Nanobody edits against a polymerase beta nucleotidyltransferase domain-containing protein

The target is a polymerase beta nucleotidyltransferase domain-containing protein from the Patescibacteria group, or possibly one domain of it: MLYFITMKTVLNPHFIRTIITHSSKETDIVAAYLFGSYAYGKPTNTSDIDLGFLCLSKQSVPIVAFSSNVSRALPEKEVDVVIADLTDKPLLLTEIIKGKLIYEKSADERILLETRIRKLNEDYTHLMRIKAYYLNKSFTEGIYAVK

The starting nanobody, numbered sequentially like the target and not by an antibody scheme, is: QVQLVESGGGLVQPGGSLRLSCAASGSIFSFLTMGWYRQAPGKQRELVAHITSSGSTKYADSVKGRFTISRDNAKNTVYLQMNSLKPEDTAVYYCNEGNQLRGASGDVEYVDLDSWGQGTQVTVSS

Modelled complex:
Amino acid sequence: MLYFITMKTVLNPHFIRTIITHSSKETDIVAAYLFGSYAYGKPTNTSDIDLGFLCLSKQSVPIVAFSSNVSRALPEKEVDVVIADLTDKPLLLTEIIKGKLIYEKSADERILLETRIRKLNEDYTHLMRIKAYYLNKSFTEGIYAVK
Amino acid sequence: QVQLVESGGGLVQPGGSLRLSCAASGSIFSFLTMGWYRQAPGKQRELVAHITSSGSTKYADSVKGRFTISRDNAKNTVYLQMNSLKPEDTAVYYCNEGNQLRGASGDVEYVDLDSWGQGTQVTVSS
């Protein structure tokens, strides 16, 4: 019998405490989330565990060391550690904050950062609609290449 | 890594009040969701209340309006104020970390918690 991995097999007290312990040691990490297939209840046996760590500036976090420390502390599962700040793509940031919250440094800092991420996504979406409009207009007005 | 000791139980008449305390040890207490659970004789252990690291609360329907969960992160302590106690509240009460994560599409439960303390007995009888 083949069994699908569920959130219950991933989310246990050791996993939660490990994420909190490593995150709380880094003052610039604001929040940590489980996202991707494990957050939405559809993992497969080959799915990586996607962990998203939001920070104010990636330059202030020892990304390689932090990622390695988290991965080594959770050897039973393949873990994909994403450390992100406001310079990352709005789609990635939005996927992280839609996940399940594991750790927050403080509620005020997390809510502020999430609000800024939503604003970035609104601005990005608006820009993409503008670009799509002008791209479509160029095609429909194809007046440049008649000859 | 987090050790938890419950106290404050006792014998009380219907309509009375008790305040339970949960002393925690460990450096990450203030970041954990914490909960109170109870188990009556012959019944399964059930969630009574949760409180998140930021103070957001959730209660079982059977205790809503009568019980209040709170926390003092400076003292590494979680409290359960129990008012208007009824005989059906008779149980051993346990403190532990929460068994749910919250997200935009709702909460998710995870596997049964690793270990439980001895708890504190609450008996409500006339």
């Amino acid at each position: 019998m083949l069994y699908f991995i569920t959130m219950k097999t991933v989310l246990n007290p050791h996993f939660i405490r490990t994420i909190i312990t490593h995150s709380s040691k880094e003052t610039d990490i604001v929040a940590a989330y489980l996202f991707g297939s494990y957050a939405y209840g559809k993992p497969t046996n080959t799915s990586d565990i996607d962990l998203g760590f939001l920070c104010l500036s990636k330059q202030s976090v020892p990304i390689v060391a932090f990622s390695s420390n988290v991965s080594r502390a959770l050897p039973e599962k393949e873990v994909d550690v994403v450390i992100a700040d406001l310079t990352d793509k709005p789609l990635l940031l939005t996927e992280i904050i839609k996940g399940k919250l594991i750790y927050e440094k403080s509620a005020d800092e997390r809510i502020l950062l999430e609000t800024r991420i939503r604003k970035l996504n609104e601005d990005y979406t608006h820009l993409m609609r503008i670009k799509a409009y002008y791209l479509n207009k160029s095609f429909t007005e194809g007046i440049y290449a008649v000859k | 890594q987090v050790q938890l000791v419950e106290s404050g139980g006792g014998l009380v008449q219907p309509g009375g009040s008790l305040r339970l305390s949960c002393a925690a040890s460990g450096s990450i207490f203030s970041f954990l969701t914490m909960g109170w659970y109870r188990q009556a004789p012959g019944k399964q252990r059930e969630l009574v209340a949760h409180i998140t690291s930021s103070g957001s609360t959730k209660y079982a329907d059977s205790v809503k309006g009568r019980f209040t969960i709170s926390r003092d992160n400076a003292k590494n302590t979680v409290y359960l104020q129990m008012n208007s106690l009824k005989p059906e509240d008779t149980a051993v009460y346990y403190c532990n970390e929460g068994n749910q994560l919250r997200g935009a599409s709702g909460d998710v439960e995870y596997v049964d918690l690793d270990s439980w303390g001895q708890g504190t007995q609450v008996t409500v009888s006339s």

All structures and changes in binding described here are computed, and none has been measured.

The first step applies p.Arg102Phe + p.Tyr110Ala to the starting design, which serves as the template, and comes out far behind in the prediction. In the template's CDR3, Arg102 forms a backbone-to-backbone hydrogen bond with target Leu101, while Tyr110 rests against target Leu11 and Pro13. The variant cannot be placed on the target with confidence, so it has no new contacts to compare. Alanine gives up the ring that covered a nonpolar patch, and phenylalanine may disturb the backbone pairing, but either edit could be responsible.

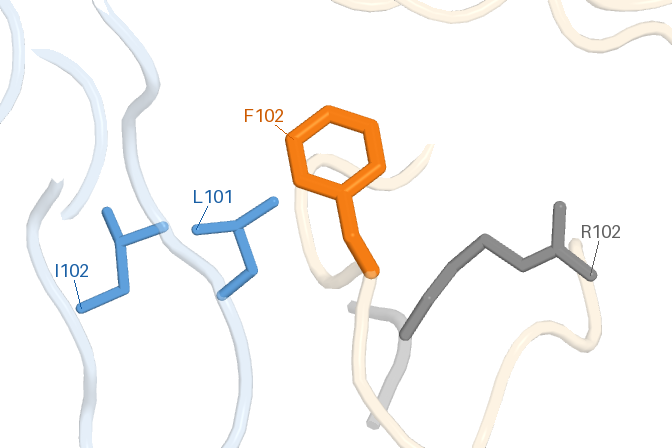
Binder p.Arg102Phe is shown near target Leu101 and Ile102, with the old side chain gray, the new one orange and the target's residues blue. Only one of the repeated predictions is pictured each time, with dashes for its possible hydrogen bonds; the description keeps to bonds found in a majority of the models.

With p.Gly103Gln + p.Tyr110Met, the design falls far behind the template in the prediction. Binder Gly103 only grazes target Gly99 and Lys100, and glutamine adds bulk there while reducing the loop's flexibility. Methionine keeps position 110 nonpolar but lacks the flat ring that met target Leu11 and Pro13. No reliable bound structure emerges, and the two edits cannot be separated.

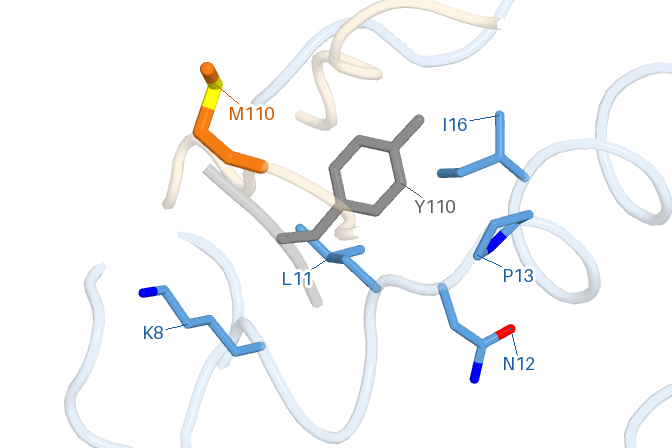
Binder p.Tyr110Met, laid onto the template's pose, is shown with target Lys8, Leu11, Asn12, Pro13 and Ile16.

The single edit p.Arg102His comes out far behind in the prediction. The variant has no trustworthy placement, so changing this residue is enough to unsettle the starting complex. Histidine could in principle make the same backbone hydrogen bond to target Leu101, which leaves the result unexplained by the contacts. One inference is that the side chain influences the shape of this stretch of CDR3.

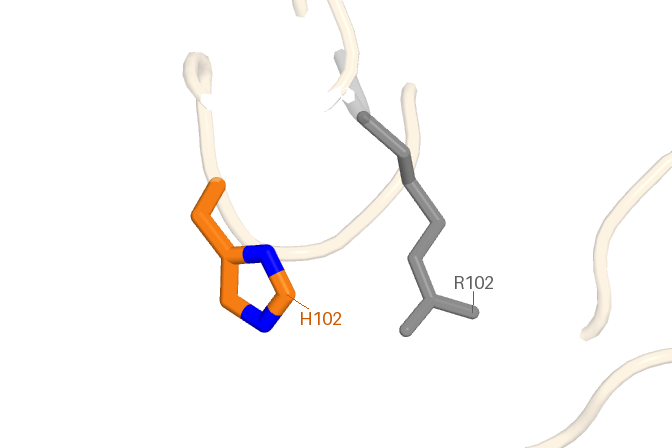
Binder p.Arg102His is laid onto the template's pose, with no target residue near enough to draw.

For p.Val108Met + p.Tyr110Leu, the prediction puts the variant far behind. Binder Val108 lies at the fringe of target Met7 and Lys100, and methionine lengthens it, while leucine replaces the ring beside target Leu11 and Pro13. The binding position is again uncertain. Every variant lacking Tyr110 so far has fared badly, but each has carried a second edit, so the tyrosine's importance is only a suspicion.

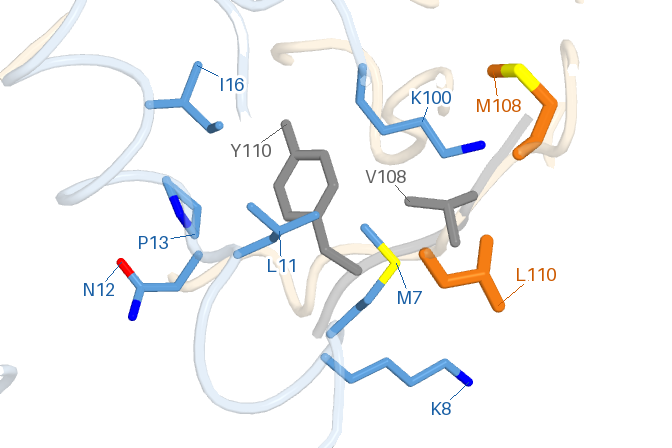
Binder p.Val108Met + p.Tyr110Leu is laid onto the template's pose, with target residues including Met7, Lys8, Leu11, Pro13 and Lys100.

The next step, p.Asn99Val, comes out far ahead in the prediction. Asn99, in CDR3, has no consistent partner on the target, whereas valine sits against Ile16 on a target helix. A small branched hydrocarbon suits that nonpolar surface and probably avoids the cost of holding a polar amide close to it.

The surrounding interface also shifts. Binder Ile28 gains contact with target Thr21, binder Ala104 reaches target Lys98, and binder Leu101 leaves target Ile16 and meets Met7. The hydrogen bond from CDR2 Ser53 to target Glu104 is lost. The benefit may therefore come from a reseating of the loops as well as from the valine's own contact. This variant becomes the template.

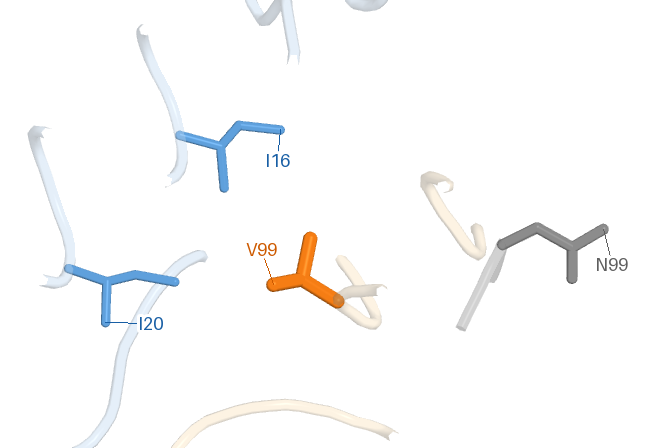
Binder p.Asn99Val is shown with target Ile16 and Ile20, the old binder laid onto the new pose.

Adding p.Gly103Tyr + p.Asp112Tyr leaves the design far behind the new template in the prediction. Where glycine made only slight contact, the tyrosine at binder position 103 lies along target Lys100 and hydrogen bonds to it. Tyr112, like the aspartate before it, just brushes target Pro13. Binder Asp114 gains a salt bridge to target Arg17 but leaves Pro13, binder Asp107 loses its salt bridge to target Lys100, and binder Leu101 parts from target Met7. The new contacts seem to come at the expense of existing ones, though neither tyrosine can be blamed alone.

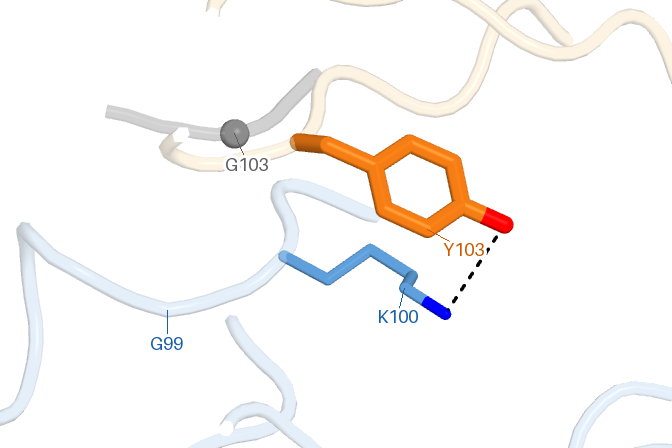
Binder p.Gly103Tyr is shown with target Gly99 and Lys100.

The pair p.Leu32Trp + p.Arg102Met also finishes far behind in the prediction. CDR1 Leu32 is in light contact with target Arg17 and Ile20, where tryptophan may be too large. In this template, binder Arg102 both hydrogen bonds to and leans on target Leu101, but carries its positive charge close to target Arg110. Methionine would remove that repulsion, yet the variant has no dependable bound structure, and the cause is unresolved.

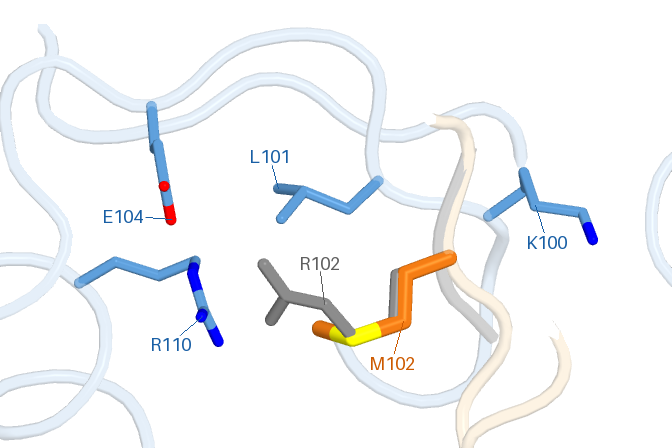
Binder p.Arg102Met is shown with target Lys100, Leu101, Glu104 and Arg110.

Made alone, p.Tyr110Leu comes out about level in the prediction. In the template carrying Val99, binder Tyr110 no longer holds a persistent contact, and leucine makes none either. Only the contact between binder Asp114 and target Pro13 is lost. The tyrosine is dispensable here, although that need not be true of the starting design, where it touched the target. The template is unchanged.

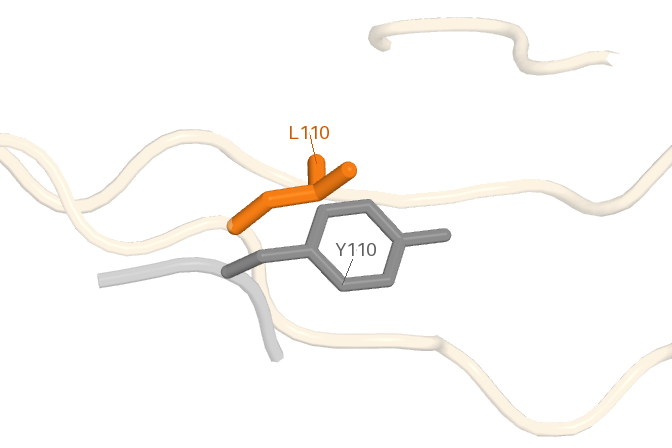
Binder p.Tyr110Leu is shown, with no target residue close enough to appear.

The prediction places p.Ile28Trp far behind the template. Ile28, in CDR1, fits against target Arg17, Ile20 and Thr21, which lie along one face of a helix. With tryptophan, the complex cannot be modelled convincingly. The likely reading is that this site suits a compact aliphatic side chain and cannot accommodate a broad, rigid ring system.

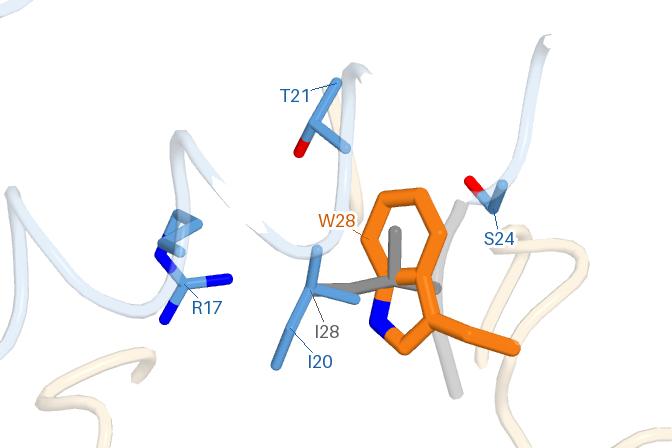
Binder p.Ile28Trp is shown with target Arg17, Ile20, Thr21 and Ser24.

Combining p.Leu101Trp + p.Glu109Gln puts the design behind in the prediction. Binder Leu101 contacts target Met7 and Ile102, while tryptophan meets target Leu11 and Lys100 instead. Binder Glu109 lies against target Lys8 and forms a salt bridge with it, but neutral glutamine gives this up and only skims target Lys100. The salt bridge from binder Asp107 to target Lys100 also disappears, as does the contact of binder Val111 with target Ile16. Lost charge pairing and a loop displaced by the larger ring are both plausible causes.

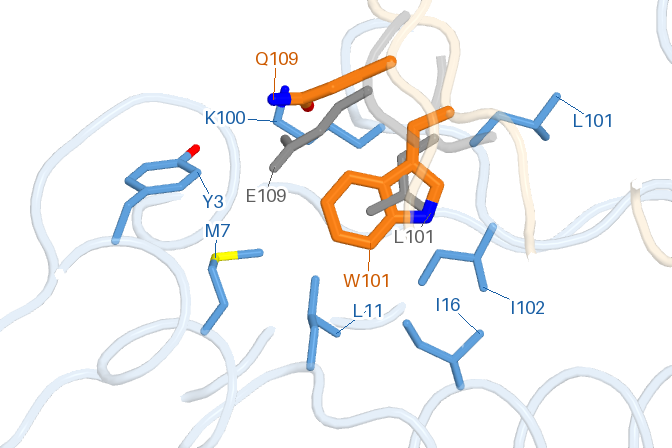
Binder p.Leu101Trp + p.Glu109Gln is shown with target residues including Met7, Leu11, Ile16, Lys100 and Ile102.

With p.Leu113Ile, the variant comes out far behind in the prediction. Leu113, late in CDR3, nestles against target Pro13, Ile16 and Arg17, and its backbone hydrogen bonds to Arg17. Isoleucine sustains none of this, and neighbouring binder Asp114 also loses target Pro13. The two side chains are equal in size and similarly hydrophobic, so shape is the probable explanation: isoleucine branches nearer the backbone and may not allow the same fit against the helix.

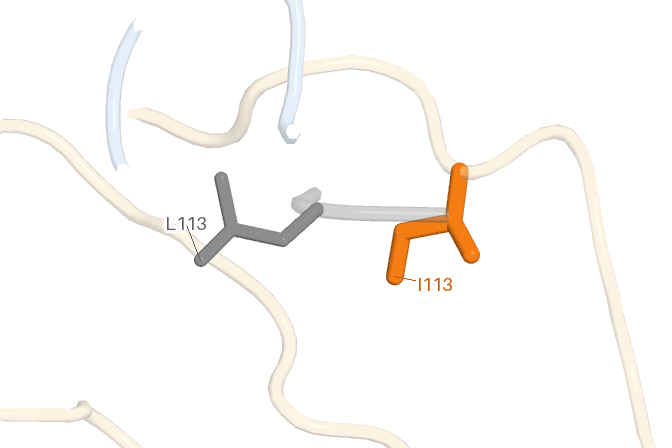
Binder p.Leu113Ile is shown with the old binder laid onto the new pose and no target residue within drawing range.

The edit p.Gly103Glu ends up roughly even with the template in the prediction. Glutamate turns the glycine's marginal contact into close packing and a salt bridge with target Lys100. However, binder Asp107 loses its own bridge to that lysine, and binder Leu101 loses target Met7. The lysine appears simply to exchange one acidic partner for another. Position 103 can evidently take a side chain, but the edit is not carried forward.

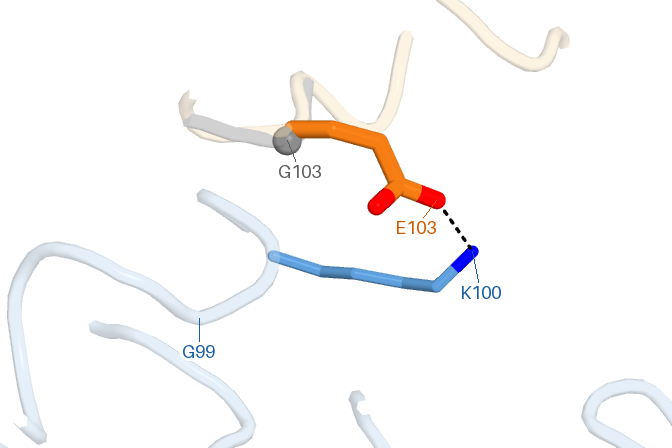
Binder p.Gly103Glu is shown beside target Gly99 and Lys100.

For p.Leu101Val + p.Asp107Gln, the prediction is essentially a tie. The shorter valine touches target Lys100 in place of Met7 and Ile102. Glutamine drops the aspartate's salt bridge to that lysine and finds no regular partner, and binder Asp114 leaves target Pro13. Unless the edits offset each other, neither the leucine nor this salt bridge is essential, which makes the bridge's loss a weak explanation for earlier setbacks. The template stays.

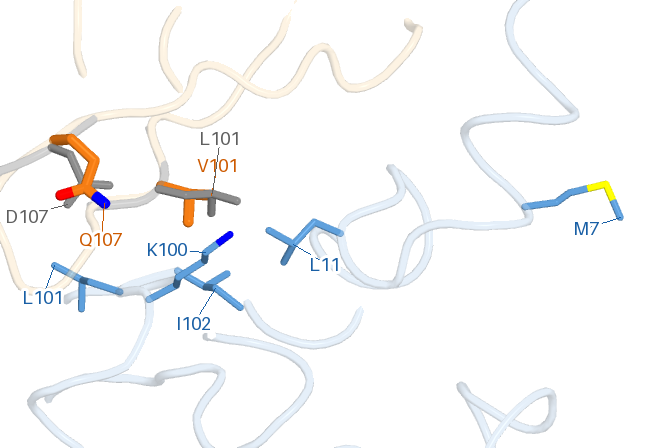
Binder p.Leu101Val + p.Asp107Gln is shown with target Met7, Leu11, Lys100, Leu101 and Ile102.

In CDR1, p.Ile28Gly + p.Phe31Tyr comes out far behind in the prediction. Glycine gives up the isoleucine's hold on target Arg17 and Thr21 and keeps only a trace of contact with Ile20. Binder Phe31 lies against target Ile20, Ser24 and Tyr103, and the tyrosine keeps the latter two but trades Ile20 for Lys105. Binder Glu109 gains a salt bridge to target Lys100, while binder Leu101 loses target Met7 and binder Leu113 loses its hydrogen bond to target Arg17. The pattern suggests a loosened grip on the helix, most plausibly from removing the isoleucine side chain.

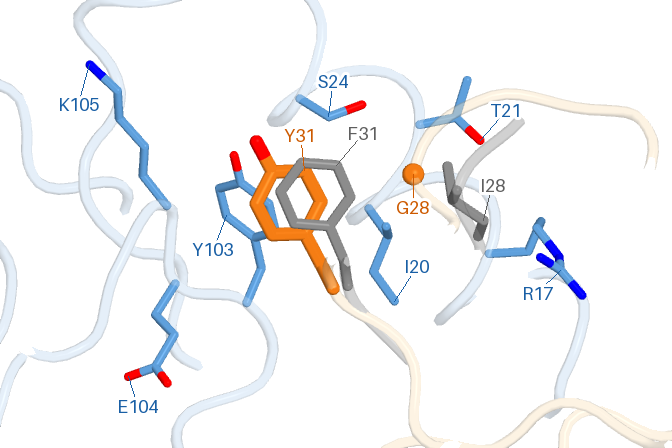
Binder p.Ile28Gly + p.Phe31Tyr is shown with target residues including Arg17, Ile20, Thr21, Ser24, Tyr103 and Lys105.

The step p.Phe31Tyr + p.Gly98Met moves ahead of the template in the prediction. With Ile28 present, binder Tyr31 retains the phenylalanine's contacts with target Ile20, Ser24 and Tyr103. Neither glycine nor methionine at CDR3 position 98 engages the target consistently, so the contacts do not account for the gain. Methionine might steady the loop, or the hydroxyl might suit the partly polar surroundings of the ring, but neither edit is isolated. The result does strengthen the case against Gly28 in the previous step. Both edits join the template.

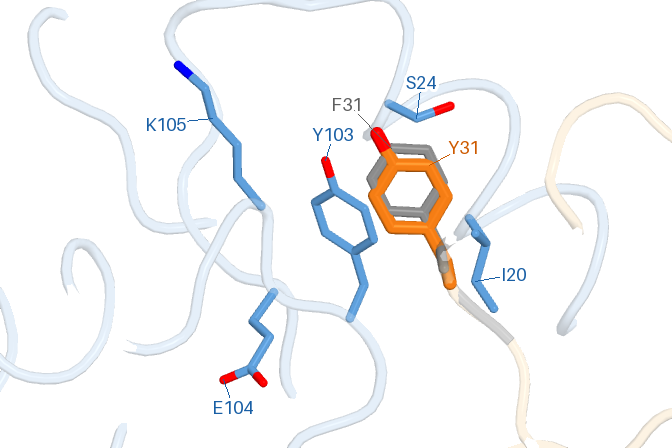
Binder p.Phe31Tyr is shown with target Ile20, Ser24, Tyr103, Glu104 and Lys105.

Against this template, p.Arg102Ile + p.Tyr110Phe is neither ahead nor behind in the prediction. Isoleucine preserves both the backbone hydrogen bond and the packing with target Leu101. It forfeits a salt bridge that binder Arg102 now makes to target Glu104, but also escapes the like charge of target Arg110, and these effects may cancel. Phenylalanine, like the tyrosine, only glances off target Lys8. Arginine is thus replaceable here, perhaps because isoleucine favors an extended backbone, although the earlier edits at 102 were made on different templates. Neither edit is kept.

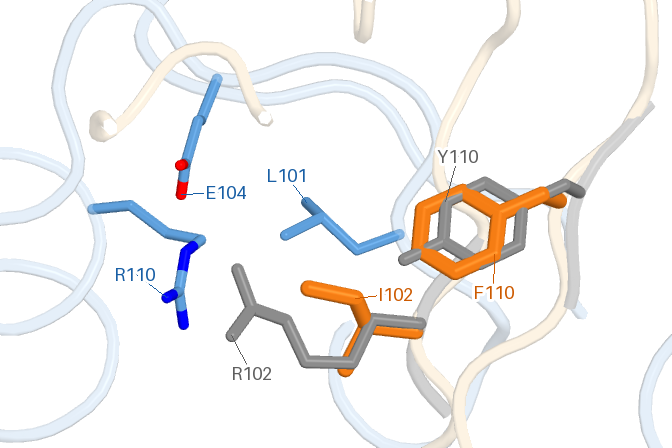
Binder p.Arg102Ile + p.Tyr110Phe is shown with target Leu101, Glu104 and Arg110.

With p.Tyr31Thr, the design comes out behind in the prediction. Threonine still touches target Tyr103 but no longer reaches Ile20 or Ser24. An aromatic ring appears to span the gap between the target's helix and strand, which a short side chain cannot do even though it retains a hydroxyl. Tyr31 stays in the template.

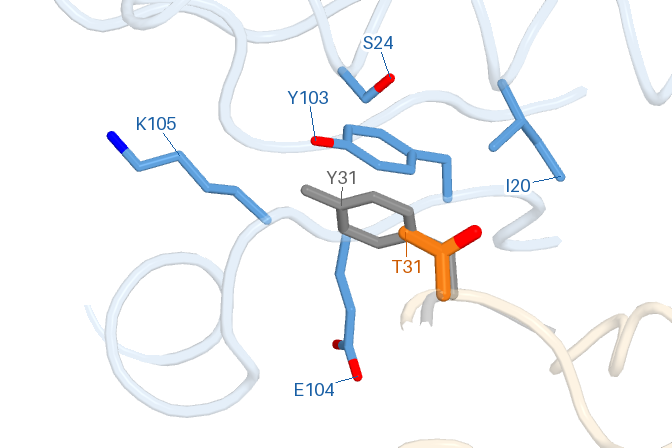
Binder p.Tyr31Thr is shown with target Ile20, Ser24, Tyr103, Glu104 and Lys105.

The best design overall carries p.Phe31Tyr + p.Gly98Met + p.Asn99Val, has a confidently modelled interface and comes out far ahead of the starting nanobody in the prediction: QVQLVESGGGLVQPGGSLRLSCAASGSIFSYLTMGWYRQAPGKQRELVAHITSSGSTKYADSVKGRFTISRDNAKNTVYLQMNSLKPEDTAVYYCNEMVQLRGASGDVEYVDLDSWGQGTQVTVSS

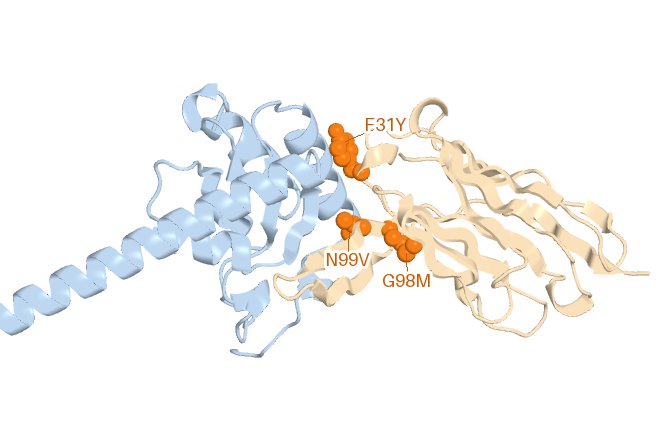
The whole final complex is shown with the target pale blue, the binder pale orange and the side chains that differ from the start as orange spheres.

For this target, the predictions chiefly favor well-fitted nonpolar side chains along the helix bearing Pro13, Ile16, Arg17, Ile20 and Thr21. On the binder, that means valine at 99, leucine at 113 and isoleucine at 28, with an aromatic ring at 31 reaching across to target Tyr103. Tyr31 and Met98 are supported only as a pair. Binder position 102 should preserve the backbone pairing with target Leu101, as arginine and isoleucine both do.

Acidic binder residues complement the target's basic ones, with Glu97 meeting Arg17, Glu109 meeting Lys8 and Asp107 meeting Lys100. Their separate value is unestablished, and introducing another acid near Lys100 brings no predicted gain. Binder position 110 is permissive once Val99 is present, and 101 appears to tolerate a smaller aliphatic residue. The predictions argue against tryptophan or, probably, glycine at 28, threonine at 31, isoleucine at 113 and, at least in the starting design, histidine at 102. New aromatic bulk in CDR3 also calls for caution, although most of that evidence comes from paired edits.